# A minibinder against an aspartate/glutamate racemase family protein

The surface this binder covers is a largely hydrophobic patch of strands, loops and one helix, with polar residues around its rim. It belongs to an aspartate/glutamate racemase family protein from Comamonadaceae.

Target sequence: MPATHHVLIINPNTSRSVTERLLSQLSPGLPEVQLHGATAQFGAAYIADEYSYCVAGHAVLDAWERAQPLAPPGGYHAVLVGCFGDPGLPALSEVAGIPVLGLAQA

Starting binder, 71 residues: MSEEEEKILEIFSNNTLEQIKSSGYSKEQKRLLLILYAGYLRSVLEESGEFSERIRKLYDQFMSEADELAN

Predicted structure:
Amino acid sequence: MPATHHVLIINPNTSRSVTERLLSQLSPGLPEVQLHGATAQFGAAYIADEYSYCVAGHAVLDAWERAQPLAPPGGYHAVLVGCFGDPGLPALSEVAGIPVLGLAQA
Amino acid sequence: MSEEEEKILEIFSNNTLEQIKSSGYSKEQKRLLLILYAGYLRSVLEESGEFSERIRKLYDQFMSEADELAN
């Protein structure tokens, strides 16, 4: 079946390989969904304390903004923030207009 | 093995499922969220290589609820 939903996966750390791994892990279990990856462009490669968590919150919002011009027709249907603690999630939920959820990721 | 399993189970406990079910989202949005979480739980099962009956039960619950919303 072709994908009927588009979901943006935001990786709050700066590691592109983490983003790619998350996409490859989730794709086989989500045949109805096209996954789109976005990687934080600043902050920590590993979010380990309140400082890096606070920076990651801004980086998530930045990644979401940068993803908007690349969105498929009709936009994204949901956003997944792929980090423990859901940095930026409350703020993004307020502005995104679509469901935003967090994933527990080590 | 049990620490990562317990962390996932705490995050995806009955509260997560009930929060989605009681949310103000549309039926289609709820279904999407349920299948996204189910997909994540499935990826955890595959990556660990070790069985987790409790995580599999959560996966089954999320998929079952998603299937009900498809009607």

The binder's second helix makes most of the initial contacts, reaching target residues such as V7, L30, L101 and L103. All structures and binding effects here come from prediction, not from laboratory tests. Each round mutates the best binder so far, called the reference. Mutations are always in the binder.

## Round 1: K7N, L32Y and Y40I

K7, in the first helix, touches target F84. In the second, L32 rests against target H5, V7 and H77, while Y40 meets target L26 and L103 and hydrogen-bonds to the A104 backbone. Modeled together, these mutations greatly destabilize the complex. No reliable pose emerges, and no single mutation can be blamed.

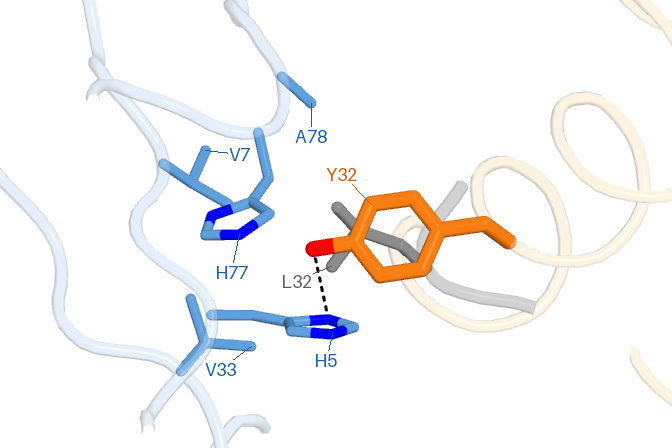
L32Y near target H5, V7 and H77, with the old side chain gray, the new one orange and target residues blue. Only one of the repeated predictions is pictured each time, with dashes for its possible hydrogen bonds; some don't hold up in repeat predictions, and the text doesn't count them.

## Round 2: G39W

G39, in the second helix, only grazes target L26, G29 and L30. With tryptophan, predicted engagement falls far below the reference. The binder cannot be placed confidently, probably because the ring is too big for the gap between the helices.

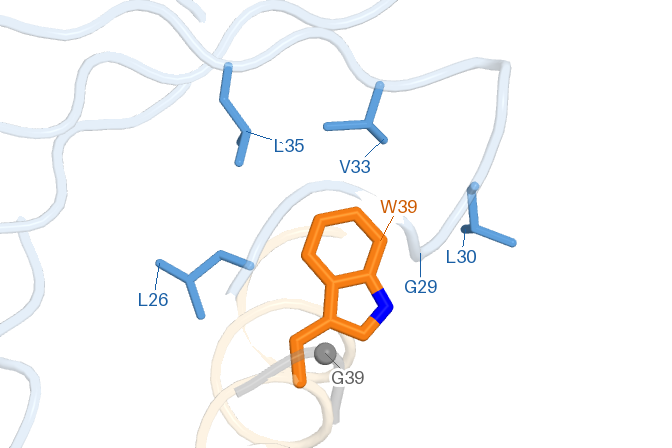
G39W beside target L26, G29 and L30.

## Round 3: Q29G

Q29, early in the second helix, leans on target P99. The glycine variant is dropped, with far weaker predicted binding. Its pose is uncertain; glycine removes the side chain that met the proline and may also loosen the helix.

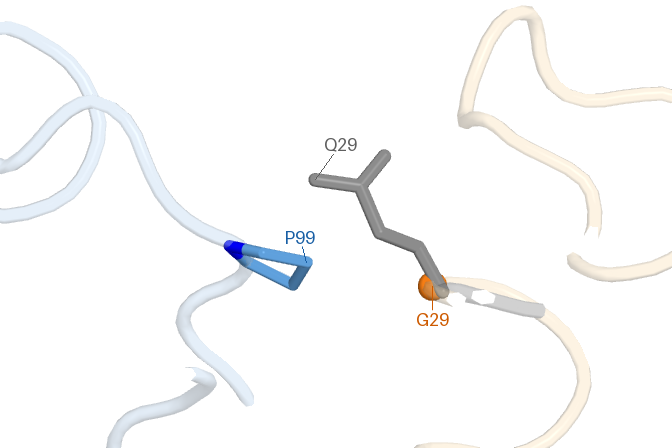
Q29G by target P99, with the variant overlaid on the earlier pose.

## Round 4: E47Y

E47, late in the second helix, hydrogen-bonds to target Q25. E47Y appears neutral in the prediction, so the reference stays. Tyrosine finds no lasting partner and binder L36 loses target V33, suggesting that neither lost contact is essential.

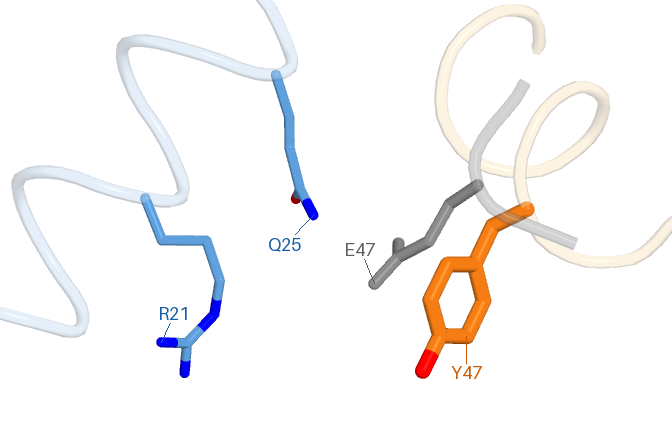
E47Y near target R21 and Q25.

## Round 5: Q29R, L36F and E47Q

Q29 touches target P99, and E47 bonds to target Q25. L36 sits mid-helix among target V7, L30, V33 and L80. The modeled complex is severely destabilized and has no dependable pose. Crowding by phenylalanine is plausible, but this round cannot separate the mutations.

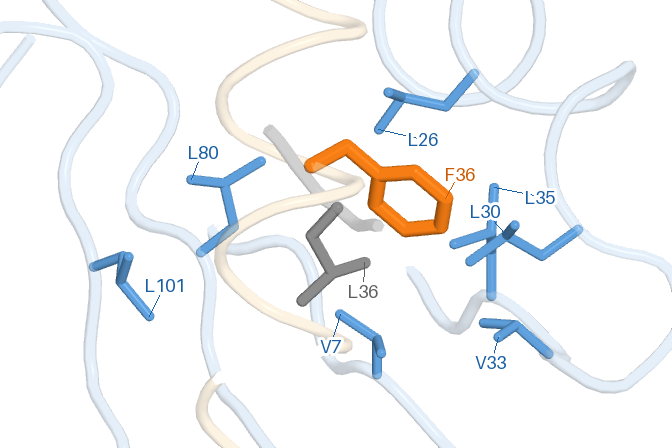
L36F among target V7, L30, V33 and L80.

## Round 6: Y37F

Y37, in the second helix, lies against target L101 and L103 and hydrogen-bonds to the G102 backbone. Predicted engagement improves with phenylalanine, and this variant becomes the reference.

The ring keeps both leucines but loses the hydrogen bond. Binder F12, in the first helix, gains target L103 and A104, while binder I11 loses target F84 and A104, and binder Y40 loses target L26. Removing the hydroxyl may let the binder settle into a better fit.

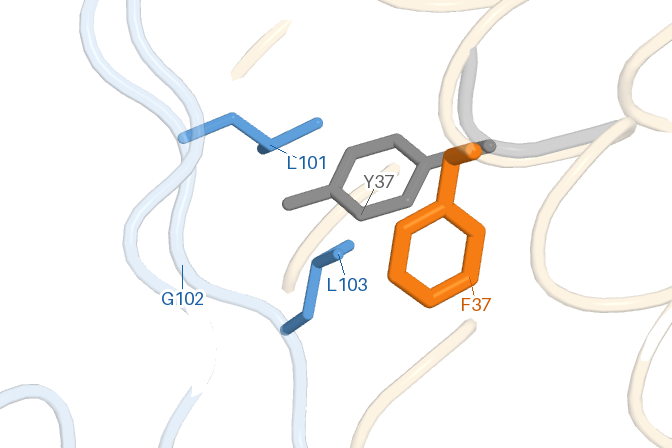
Y37F against target L101, G102 and L103.

## Round 7: L36F

Now alone, this mutation replaces the leucine nestled among target V7, L30, V33 and L80. The variant is discarded, as it is predicted to bind far worse. Again no pose is trustworthy. Both residues are hydrophobic, so the likely problem is fitting a broad, rigid ring into this hollow.

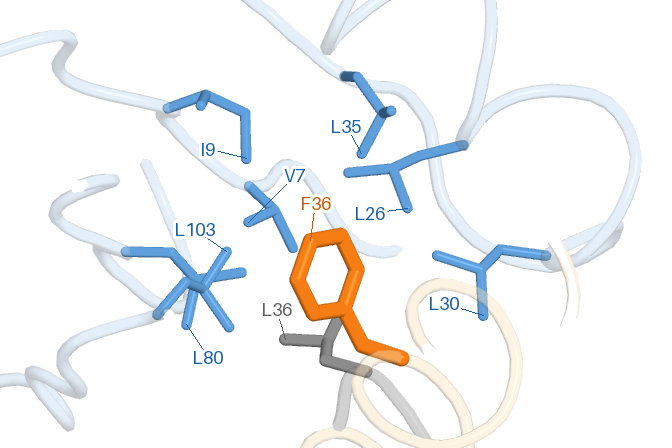
L36F surrounded by target V7, L26, L30 and L80.

## Round 8: L33K

L33, in the second helix, covers target P99 and L101. In the model, lysine appears to compromise binding severely. There is no convincing pose to inspect, but burying a charge against these nonpolar residues would probably be costly.

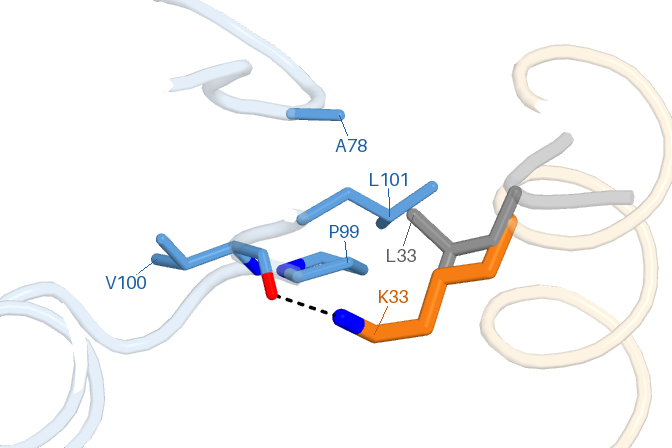
L33K near target P99, V100 and L101.

## Round 9: G39A

In the current reference, G39 just brushes target L26 and L30. Modeling alanine here stabilizes the complex, and G39A joins Y37F in the reference.

A39 and binder I35 both gain contact with target L30, though binder L36 loses target V33. A methyl group probably fills a gap that tryptophan overfills, and alanine also favors helix formation more than glycine does.

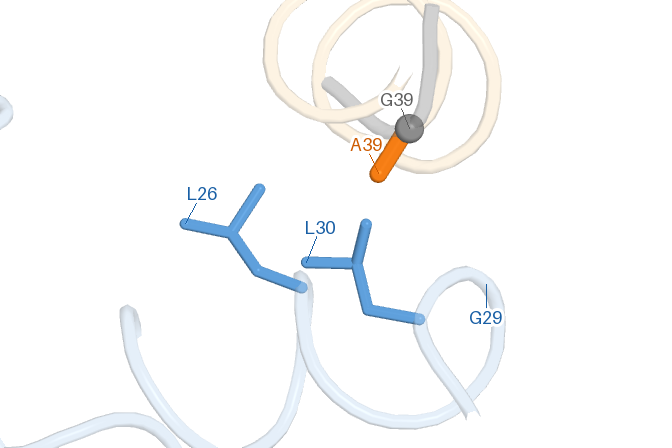
G39A facing target L26, G29 and L30.

## Round 10: E28D, R31H and L32I

Near the start of the second helix, E28 hydrogen-bonds to target H5, R31 forms a salt bridge with target E32, and L32 touches target H5, V7 and H77. Predicted engagement is reduced, so the reference stands.

D28 and H31 hold no persistent contacts, and I32 keeps only H5. Shorter or differently branched side chains may fail to reach their partners, though their separate effects are unknown.

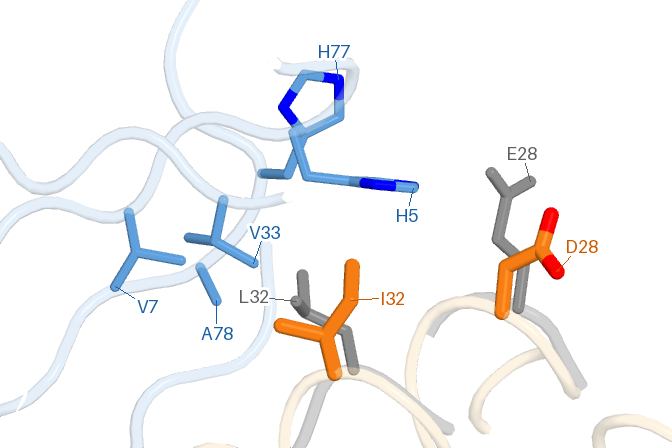
L32I and E28D near target H5, V7 and H77.

## Round 11: F12I

F12 rests on target L103 and A104. The isoleucine variant brings neither gain nor loss in predicted binding and is not kept. I12 touches target Q105 instead, suggesting that this position does not need an aromatic ring.

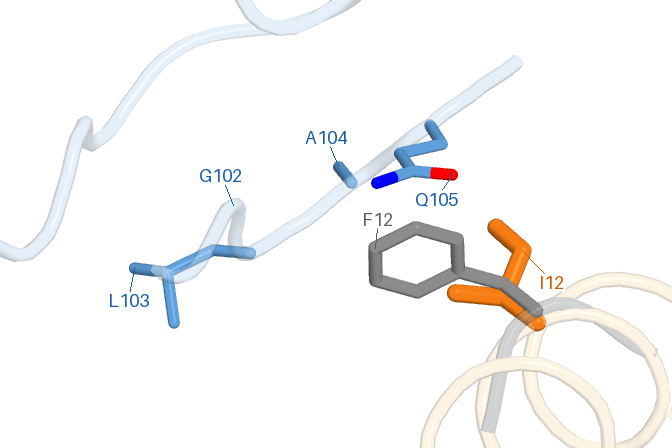
F12I beside target L103, A104 and Q105.

## Round 12: S26T, I35K and E47Q

S26, in the loop between the first two helices, has no regular partner. I35 touches target L30 and E32, and E47 contacts and hydrogen-bonds to target Q25. The combination appears neutral for predicted binding, leaving the reference unchanged.

T26 stays free, and Q47 only skims Q25. K35 forms a salt bridge with target E32 while binder R31 loses its own, so one ion pair may simply substitute for another.

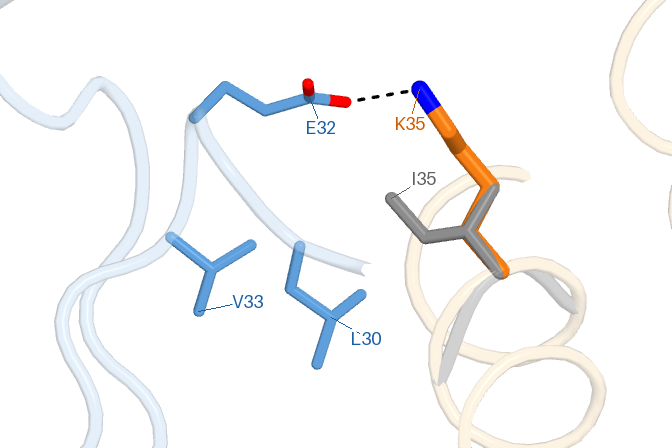
I35K near target L30, E32 and V33.

## Round 13: F37Y

F37 lies against target L101 and L103, and this mutation restores its hydroxyl. The modeled complex is strongly destabilized, and the variant is set aside.

Y37 keeps both leucines and regains the hydrogen bond to target G102, but binder F12 loses target L103 and A104. This mirrors round 6: in this setting, the bond may hold the binder in a less favorable position.

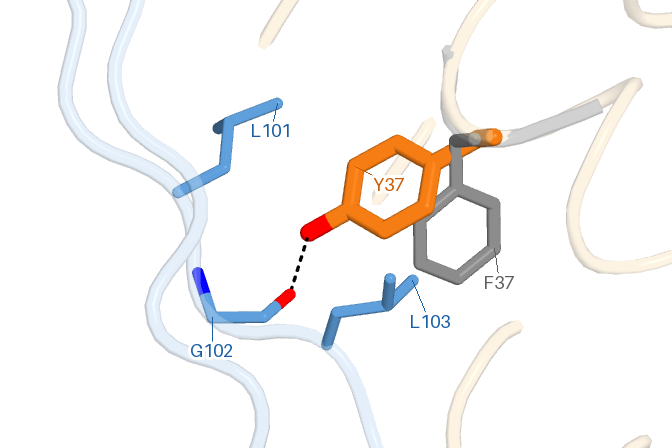
F37Y alongside target L101, G102 and L103.

## Round 14: F12I, F37Y and Y40F

F12 touches target L103 and A104, and F37 touches target L101 and L103. Y40 contacts target L103 and A104 and hydrogen-bonds to the A104 backbone. Predicted engagement improves, and all three mutations enter the reference.

I12 meets A104, Y37 meets both leucines, and F40 meets L103, with neither ring hydrogen-bonding to the target. Binder L32 gains target A78, while binder L36 loses target L80 and the R31 salt bridge disappears.

Alone, F12I is predicted to be neutral and F37Y very harmful, so context matters. Losing the hydroxyl at position 40 may let the neighboring side chains rearrange, but Y40F is never tried by itself.

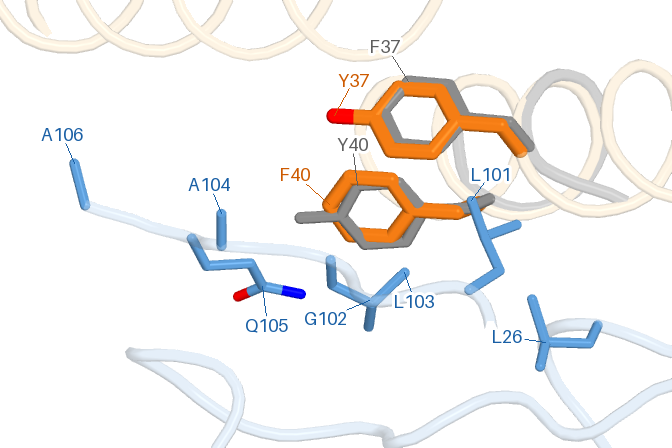
Y40F and F37Y near target L101, G102, L103 and A104.

## Round 15: I8L, L32R and F40M

I8, in the first helix, has no stable target contact. L32 touches target H5, V7, H77 and A78, and F40 rests on target L103. This variant is rejected, with far poorer predicted binding and no credible pose. Arginine may bring charge into a hydrophobic site, and methionine may replace the ring poorly, but neither effect is isolated.

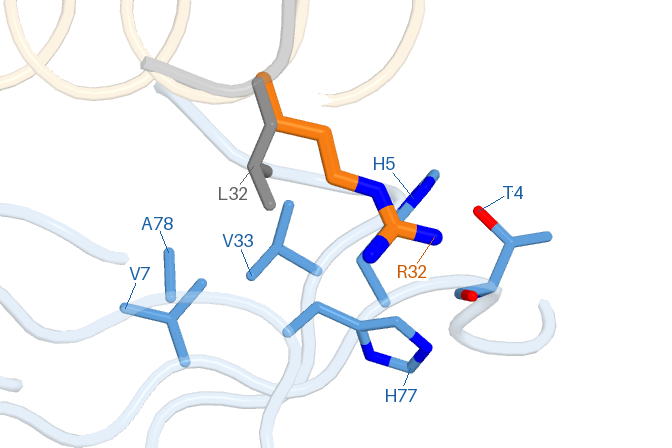
L32R near target H5, V7, H77 and A78, with the variant overlaid on the earlier pose.

## Round 16: K7Q

In this reference, K7 no longer touches the target consistently. Glutamine appears neutral in the prediction and is not adopted. Q7 also stays clear, which probably explains the tolerance. Binder R31 regains its salt bridge with target E32, and binder I35 touches E32 too, without evident benefit.

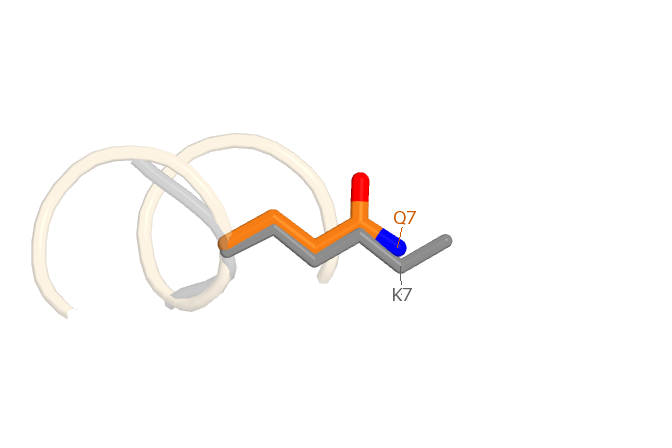
K7Q, with no target residue close enough to draw.

## Round 17: I8M

I8 lacks a lasting partner on the target. Methionine leaves the modeled complex essentially unaffected, and the reference stays. M8 makes no regular contact either, so the position probably contributes little to the interface.

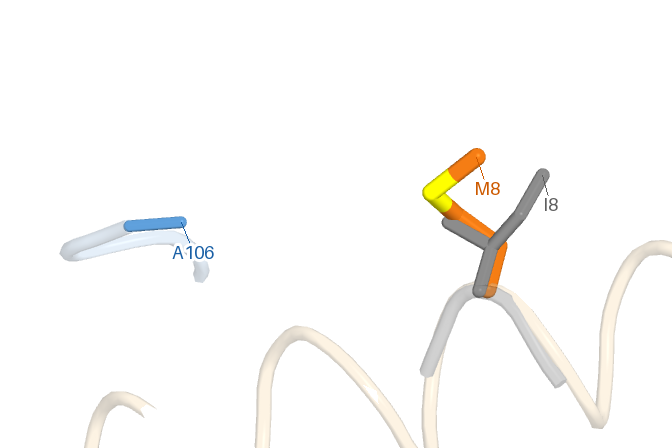
I8M with target A106.

## The final design

The best design overall comes from round 14 and differs from the start by F12I, G39A and Y40F, with position 37 back to tyrosine. It is predicted to bind far better than the start, through a confidently modeled interface.

Final sequence: MSEEEEKILEIISNNTLEQIKSSGYSKEQKRLLLILYAAFLRSVLEESGEFSERIRKLYDQFMSEADELAN

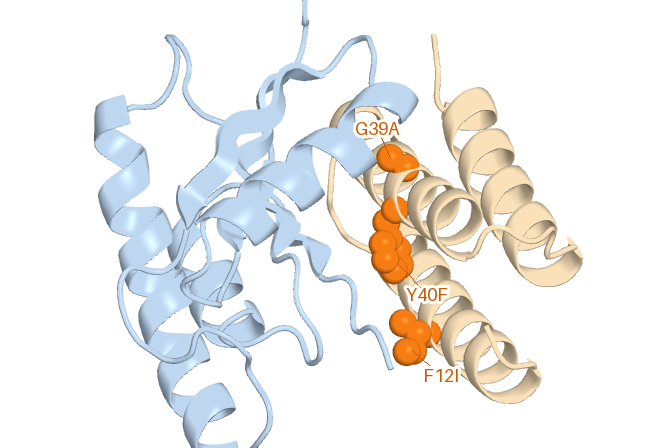
The final complex, with the target pale blue, the binder pale orange and side chains that differ from the start as orange spheres.

## What this target wants

The predictions favor a helix with closely fitted hydrophobic side chains: leucine at binder position 32 against target H5, V7, H77 and A78, at 33 against target P99, and at 36 against target V7 and L30. Position 39 favors a small alanine facing target G29 and L30, and glutamine at 29 suits target P99.

Aromatic rings at binder positions 37 and 40 cover target L101 and L103, with I12 nearby on target A104. These positions are best judged together. Both improvements involving them shed a hydrogen bond to the target backbone, so an extra polar contact is no guarantee of better predicted binding.

At the rim, binder E28 bonds to target H5 and S43 touches target Q25, while binder positions 7, 8 and 47 tolerate some change. The predictions argue against large rings at 36 or 39, lysine at 33 and glycine at 29. Replacing L32 also looks risky, although it is only ever changed alongside other residues.